# Fitting a nanobody to a bacterial YdhG-like domain

The surface this nanobody covers is a stretch of largely hydrophobic β-strands, bordered by helices and by loops carrying polar and charged side chains. It belongs to a bacterial YdhG-like domain-containing protein.

Target sequence: MEVARPGDRAVSWGWGPKKMSEAYAYALTYKDHVNLGFYRGADLPDPHGRLKGTGKSMRHLSIRHPDEVSDPAVRDLIVAAREERRKTLGLPG

Starting nanobody: DVQLVESGGGLVQPGGSLRLSCAASESLSSIIIMAWYRQGPGEQRELVAVILSPELTDYADSVKGRFTISRDNAKNMVYLLMSNLRPEDTAVYYCNRIGGGPWGQGTQVTVSS

Here is the predicted structure of the unmutated complex.
Amino acid sequence: MEVARPGDRAVSWGWGPKKMSEAYAYALTYKDHVNLGFYRGADLPDPHGRLKGTGKSMRHLSIRHPDEVSDPAVRDLIVAAREERRKTLGLPG
Amino acid sequence: DVQLVESGGGLVQPGGSLRLSCAASESLSSIIIMAWYRQGPGEQRELVAVILSPELTDYADSVKGRFTISRDNAKNMVYLLMSNLRPEDTAVYYCNRIGGGPWGQGTQVTVSS
Repeated sequence: MEVARPGDRAVSWGWGPKKMSEAYAYALTYKDHVNLGFYRGADLPDPHGRLKGTGKSMRHLSIRHPDEVSDPAVRDLIVAAREERRKTLGLPG
Repeated sequence: DVQLVESGGGLVQPGGSLRLSCAASESLSSIIIMAWYRQGPGEQRELVAVILSPELTDYADSVKGRFTISRDNAKNMVYLLMSNLRPEDTAVYYCNRIGGGPWGQGTQVTVSS
């Protein structure tokens, strides 16, 4: 688990400790929202156009209320990100 | 500021289970990422579990496979289900937002033979 340190407002989720190669999602906490990001967001199917960002690979969406993560479009993105990294790293399901 | 009240601690034998609860004084809708922390005797407070959603949870290595974090936004509750408890899990447990904030009194968990 990658965990936030005191004074740090970031969390990441991944198959191992290396953020850029093994993490599939991160969250950055701001005063009134959280940016839920995907390190390989450009590679994810986004049929509902939820992702923002213009960089080579990273994409994110903004969450202002925790219930927004229950949206099937957001849940599908999370699952796709986890699977993209699992498969790319050659890990069992 | 949201006030958080932890409960559910107690004395259990090794291998036992407990379910901790965290009640918020106001809606948890303003706290998107919730966490459980613990502080053992003479130790620094450490992060134990985090939750954004049922799909986005994570745990300290020392508790993976034994602890489960969950939240019920309708009830303004966060939970920590602890299974297969060990003496080293003895600590005061606290809930808070990720990164911390005002701390509650916590709830004592003691695992003793």

Residues are numbered sequentially along each chain, not by an antibody scheme. Every structure and binding outcome here is computed rather than measured. Each mutant is made from the running best and compared with it, and changes always refer to the binder.

## 1. S29R/I32S

Problem: What happens when CDR1 gains an arginine and gives up an isoleucine?

Solution: S29R/I32S is predicted to bind more tightly and becomes the running best. Binder I32 lay against target H33, V34 and I63–H65, whereas serine makes no lasting contact. But the pose shifts, and binder I31 takes over target V34 and I63, adding a backbone-to-backbone hydrogen bond with R64. Binder R29 bonds through its backbone to target H65, which serine only grazed. These gains apparently outweigh losses that include binder E55's salt bridge to target R75.

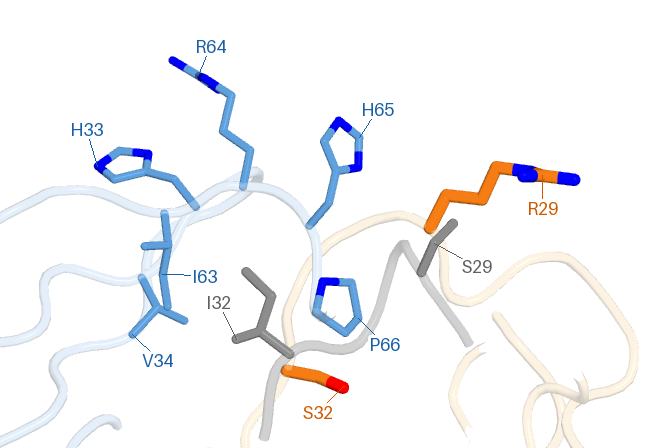
S29R/I32S beside target V34 and I63–P66, with old side chains gray, new ones orange and target residues blue. Only one of the repeated predictions is pictured each time, with dashes for its possible hydrogen bonds; the discussion ignores those that don't recur across predictions.

## 2. I31V/L56E

Problem: How does a shorter side chain in CDR1 fare alongside an acid in CDR2?

Solution: I31V/L56E is expected to reduce affinity. The nanobody adopts a different pose, where V31 keeps none of isoleucine's contacts. Binder L56 nestled among target W13, L36 and I78, while glutamate lies against M58 instead. That hydrophobic patch is probably a poor home for a charge.

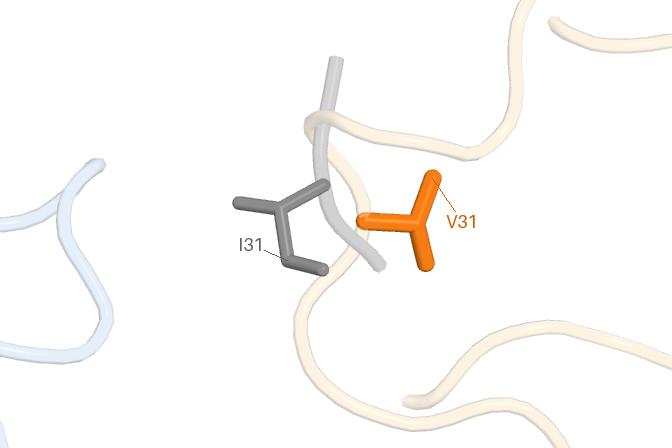
I31V, with the old binder laid onto the new pose and no target residue close enough to draw.

## 3. S30L/L56Y

Problem: What do larger side chains at 30 and 56 bring?

Solution: S30L/L56Y scores below the running best. Binder L30, like serine, only skims the target around R64 and P66. Binder Y56 keeps target I78 and reaches V69 but loses W13 and L36, and binder L52 also leaves W13. The ring seems to fit less well than leucine.

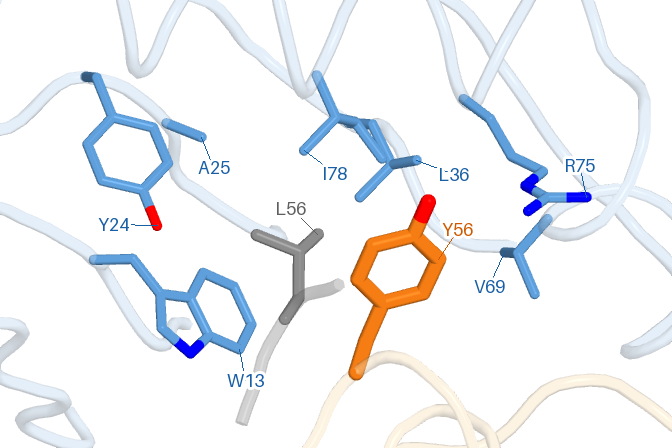
L56Y among target W13, L36, V69 and I78.

## 4. R29M/I33Q

Problem: What if CDR1 loses a charge at 29 and turns polar at 33?

Solution: R29M/I33Q is expected to hurt binding. Binder I33 rested on target V11 and A27, both nonpolar strand residues. In the mutant's different pose, glutamine hydrogen-bonds to target Y39, and binder M29 has no steady partner. The new bond apparently cannot replace the old packing and the link to target H65.

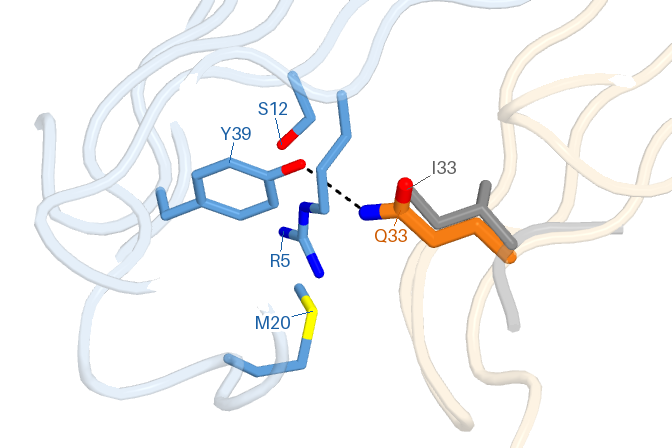
I33Q near target S12, M20 and Y39, with the old binder laid onto the new pose.

## 5. V50R/I98D

Problem: How do new charges in CDR2 and CDR3 fare?

Solution: V50R/I98D scores far below the running best, and the model cannot place it reliably. Binder V50 brushed target A4 and V11, while binder I98 leaned on target R9 and V11. Aspartate might seem a match for R9, but both charges would sit near V11, where shedding their water is probably costly.

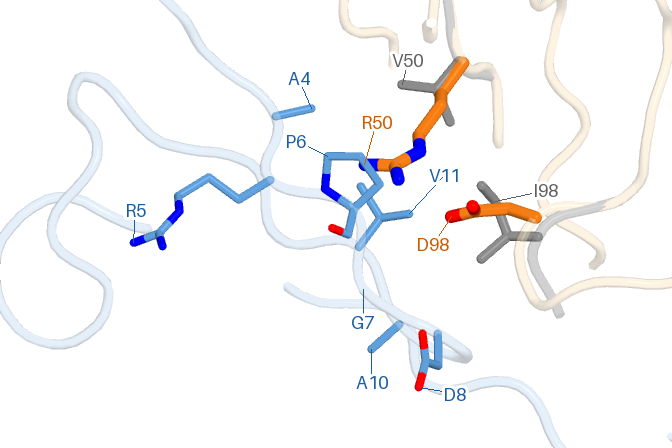
V50R/I98D laid onto the earlier pose, near target A4, D8 and V11.

## 6. R29G/L56I

Problem: What comes of glycine at 29 and leucine's isomer at 56?

Solution: R29G/L56I is predicted to bind much more weakly, with no dependable pose. Glycine may loosen the backbone that bonds to target H65. Isoleucine branches closer to the backbone than leucine and may fit differently against target W13, L36 and I78. Either change could be responsible.

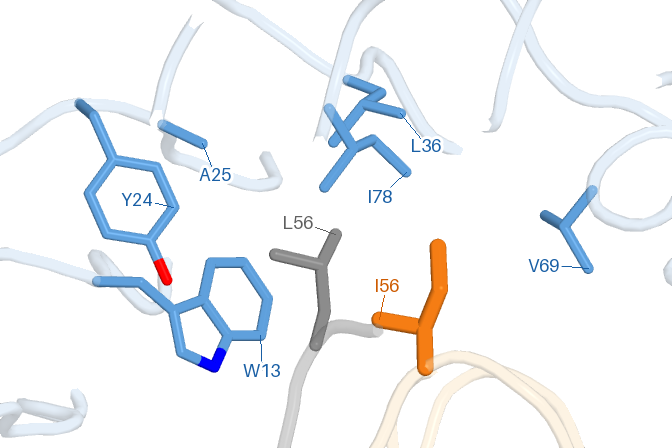
L56I beside target W13, L36 and I78.

## 7. I31N/L56F

Problem: What about an amide at 31 with an aromatic ring at 56?

Solution: I31N/L56F is expected to reduce affinity sharply, and no convincing complex emerges. Asparagine is a polar substitute for an isoleucine that covered target V34, I63, R64 and P66. Phenylalanine stays hydrophobic but may be too broad for leucine's place beside target W13.

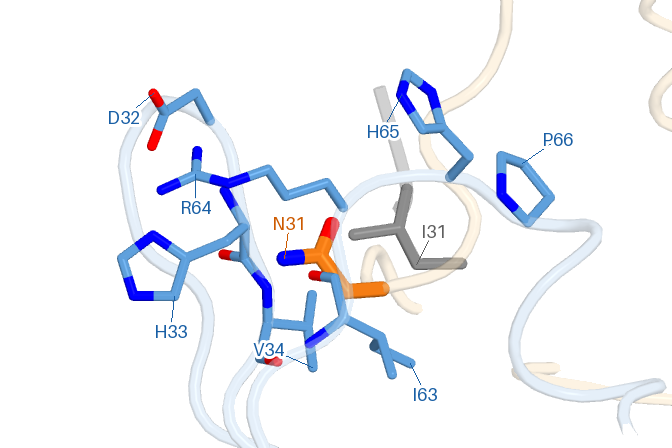
I31N laid onto the earlier pose, beside target V34, I63, R64 and P66.

## 8. R29S/G99N

Problem: What if 29 returns to serine while a CDR3 glycine becomes asparagine?

Solution: R29S/G99N scores below the running best. Binder S29 only grazes target H65, without the hydrogen bond. Binder N99 meets target R9 but loses glycine's backbone bond to D8, and binder D58 loses its bond to target A4. The added contact seems poor compensation.

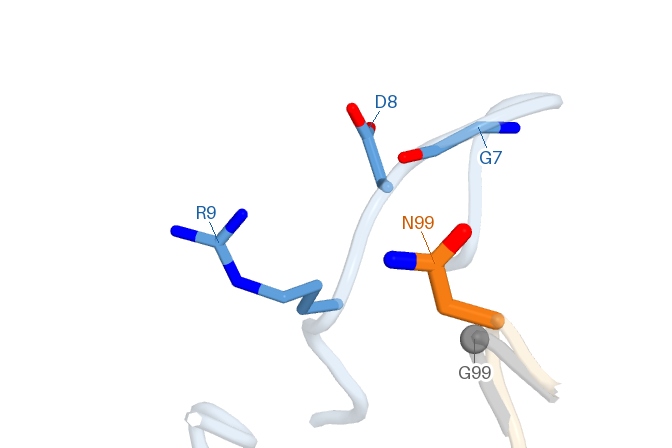
G99N next to target G7, D8 and R9.

## 9. S30L/L56D

Problem: How does leucine at 30 combine with a short acid at 56?

Solution: S30L/L56D is predicted to bind more weakly. The pose is different, and binder L30 finds no stable contact. Like glutamate earlier, binder D56 abandons target W13, L36 and I78 for M58, again suggesting that the patch disfavors acids.

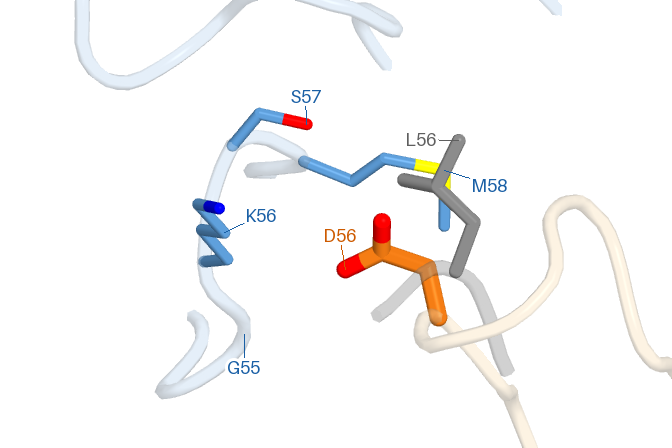
L56D near target K56, S57 and M58, with the old binder laid onto the new pose.

## 10. V50D/L56F

Problem: What happens when CDR2 takes both an acid and a ring?

Solution: V50D/L56F is expected to hurt binding badly, and its placement is uncertain. Aspartate would bring a charge near target A4 and V11, while phenylalanine replaces the leucine between target W13, L36 and I78. Their effects cannot be separated.

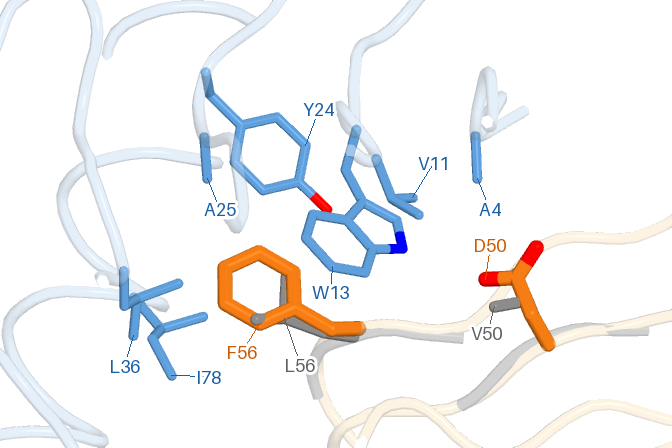
V50D/L56F with target A4, V11, W13, L36 and I78.

## 11. L28V/S30Y

Problem: What if CDR1 shrinks at 28 and grows a ring at 30?

Solution: L28V/S30Y is expected to enhance affinity and becomes the running best. Binder V28 skims target P66 just as leucine did. Binder Y30 settles against target D32, a loop residue that serine did not reach. Tyrosine's broad ring and polar tip may suit this edge, though neither change is tested alone. The gain comes despite binder S53 loosening from target V69 and binder D58 losing a bond to target V3.

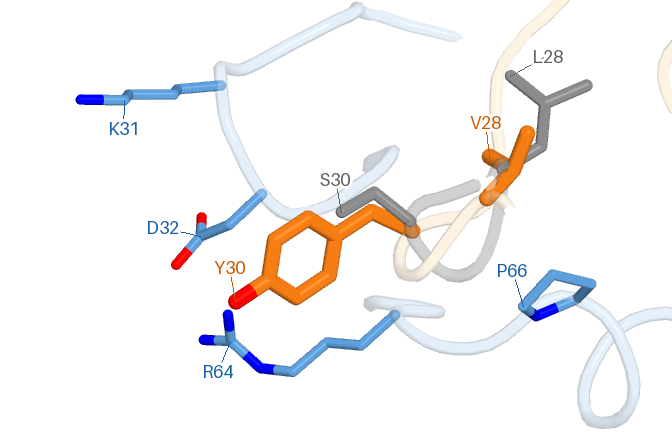
L28V/S30Y near target K31, D32, R64 and P66.

## 12. I31G/L56F

Problem: What follows from removing the side chain at 31 and enlarging the one at 56?

Solution: I31G/L56F scores far below the running best and yields no trustworthy pose. Glycine could in principle keep the backbone bond to target R64, but it has no side chain to cover V34 and I63. Phenylalanine at binder 56 remains a suspect too.

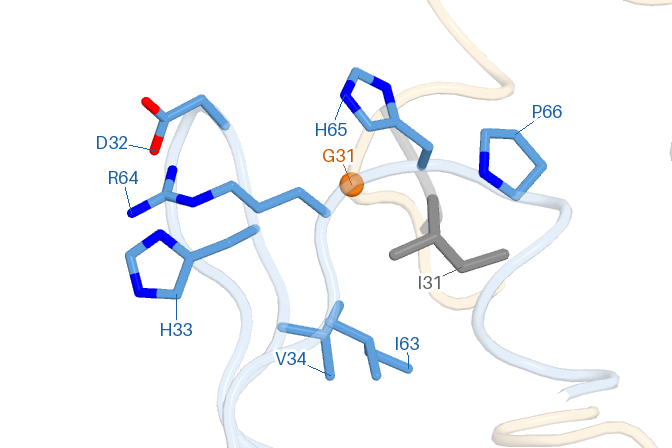
I31G laid onto the earlier pose, facing target V34, I63 and R64.

## 13. I33V/S53V

Problem: How do valines at 33 in CDR1 and 53 in CDR2 fare?

Solution: I33V/S53V is predicted to bind far more weakly, with no reliable placement. Shortening binder I33 may leave a gap over target V11 and A27, and valine may crowd the spot where binder S53 brushed target V69 and I78. The contacts do not explain so large a drop from such modest changes.

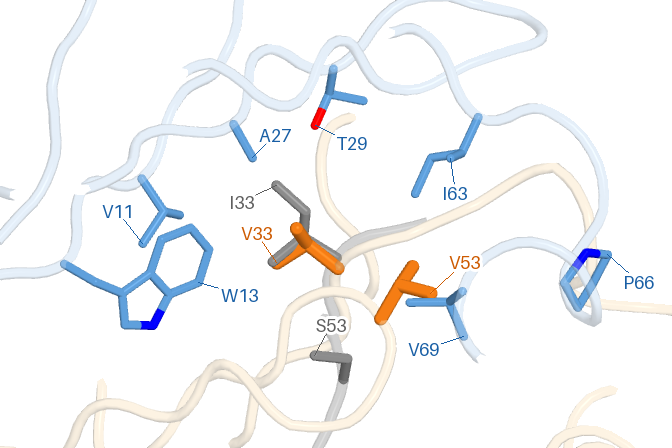
I33V/S53V laid onto the earlier pose, near target V11, A27 and V69.

## 14. Y30K/T57L

Problem: What does lysine at 30 do alongside leucine at 57?

Solution: Y30K/T57L is expected to reduce affinity. Binder K30 still lies against target D32, but no salt bridge appears. Binder T57's backbone hydrogen-bonded to target W13, which leucine merely brushes. That loss may matter more than the contacts gained with target H33 and V69.

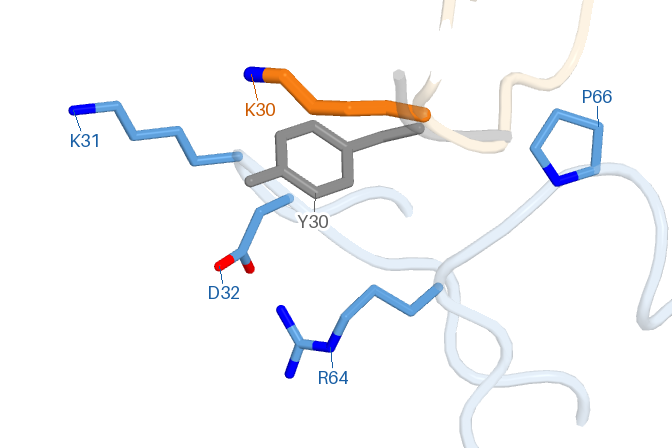
Y30K beside target K31, D32 and R64.

## 15. L52M/T57I

Problem: What if CDR2 takes a flexible methionine and trades a hydroxyl for more hydrocarbon?

Solution: L52M/T57I scores below the running best. Binder M52 keeps leucine's contacts with target W13 and I63 and adds V34 and L36. However, binder I57 loses the bond to target W13, and binder I33 slips off target A27. Threonine may help position its own backbone for that bond, and the wider contact does not appear to compensate.

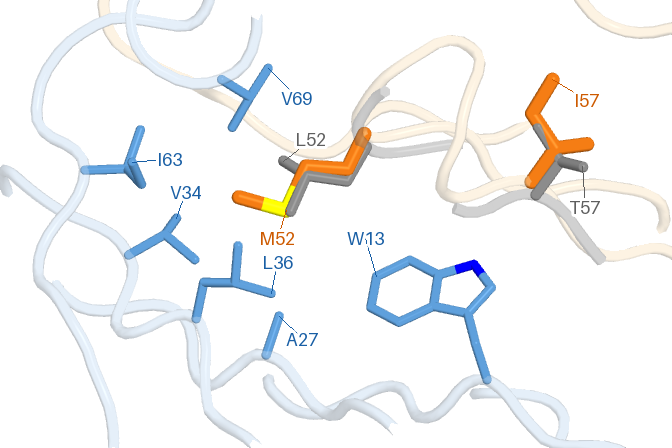
L52M/T57I with target W13, V34, L36 and I63.

## 16. R29Y/L56M

Problem: How do tyrosine at 29 and an unbranched chain at 56 perform?

Solution: R29Y/L56M is expected to hurt binding greatly. Binder Y29 loses the bond to target H65, and binder M56 keeps target W13 and I78 but misses L36. Binder I98 gains a backbone bond to target T29, so the contacts only partly account for the size of the drop.

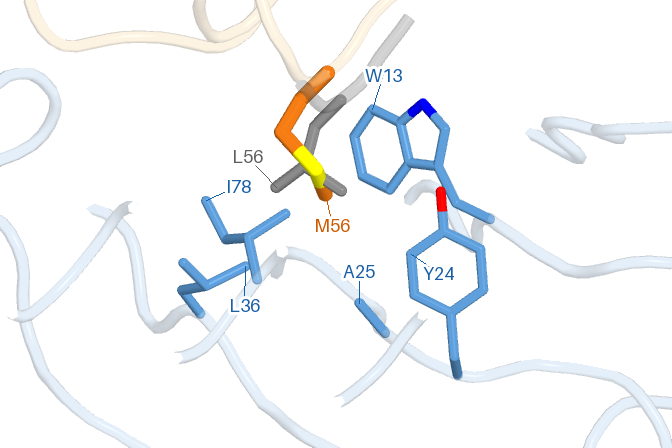
L56M among target W13, L36 and I78.

## 17. L56Y/I98M

Problem: What happens when tyrosine at 56 is paired with methionine in CDR3?

Solution: L56Y/I98M is predicted to bind much more weakly. The pose shifts, and binder Y56 touches target W13, V69 and I78 but not L36. Binder M98 retains only target R9, and binder I33 also leaves target V11. Uncovering that hydrophobic strand residue plausibly adds to the cost.

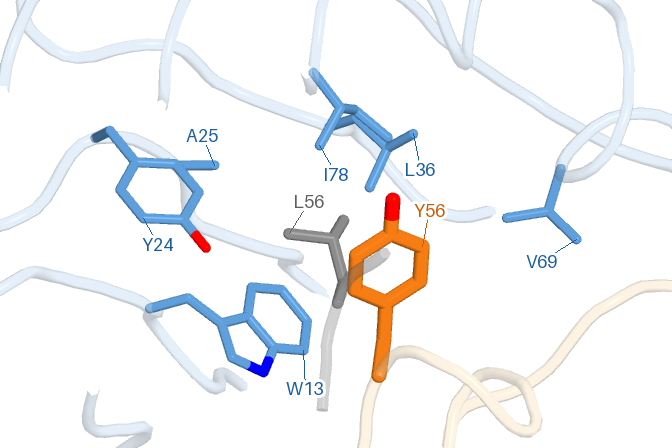
L56Y beside target W13, L36, V69 and I78.

## 18. T57I/G99F

Problem: What comes of more hydrophobic side chains at 57 and 99?

Solution: T57I/G99F scores far below the running best, and no credible pose is found. Isoleucine at binder 57 has already coincided with losing the bond to target W13. Binder G99 only skimmed target R9, and a ring may crowd that spot or restrict the bend of CDR3.

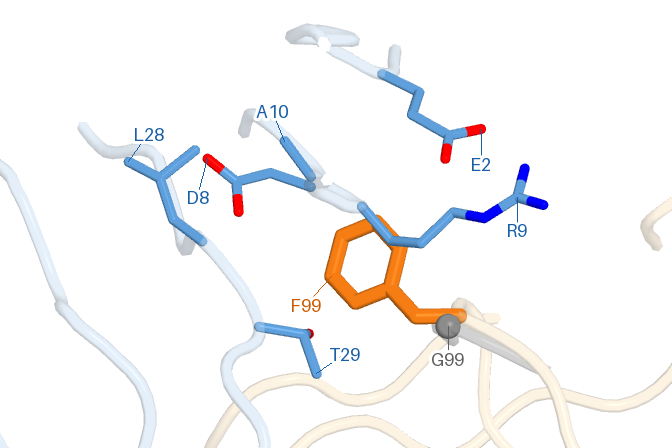
G99F laid onto the earlier pose, near target D8, R9 and T29.

## 19. S53F/L56R

Problem: How does CDR2 respond to a ring at 53 and a positive charge at 56?

Solution: S53F/L56R is expected to reduce affinity steeply, leaving the pose unresolved. Phenylalanine may not fit where serine sat near target V69 and I78. Arginine would push a charge into the hydrophobic patch of target W13, L36 and I78.

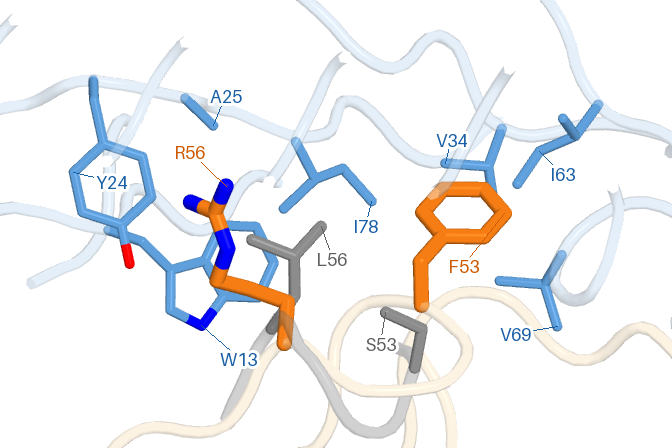
S53F/L56R laid onto the earlier pose, near target W13, V69 and I78.

## The final design

The best design overall is mutant 11, carrying L28V/S29R/S30Y/I32S, all in CDR1. It scores far above the starting nanobody, and the model is confident in its interface.

Final sequence: DVQLVESGGGLVQPGGSLRLSCAASESVRYISIMAWYRQGPGEQRELVAVILSPELTDYADSVKGRFTISRDNAKNMVYLLMSNLRPEDTAVYYCNRIGGGPWGQGTQVTVSS

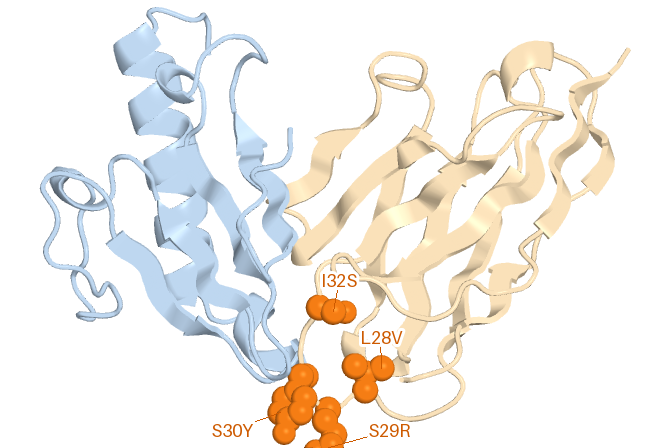
The final complex, with the target pale blue, the binder pale orange and side chains that differ from the start as orange spheres.

## What this target wants

The predictions favor closely fitted aliphatic side chains over the target's strands. Binder I31 covers target V34 and I63, binder I33 and I98 share target V11, and binder L52 spans target W13 and I63. Binder L56 joins target W13, L36 and I78, and every mutant replacing it scores lower, though always with a second change.

Around that core, the model favors backbone hydrogen bonds from binder R29, I31 and T57 to target H65, R64 and W13 respectively. Polar and aromatic groups suit the rim, where binder Y30 meets target D32, binder E55 lies along target R75 and I78, and framework N73 rests on target P66.

The predictions argue against charges at binder 50, 56 or 98, rings at 56, smaller or polar residues at 31 and 33, and added bulk at 53 or 99. They also disfavor replacing R29 or T57, whose backbone bonds appear to depend on the side chain.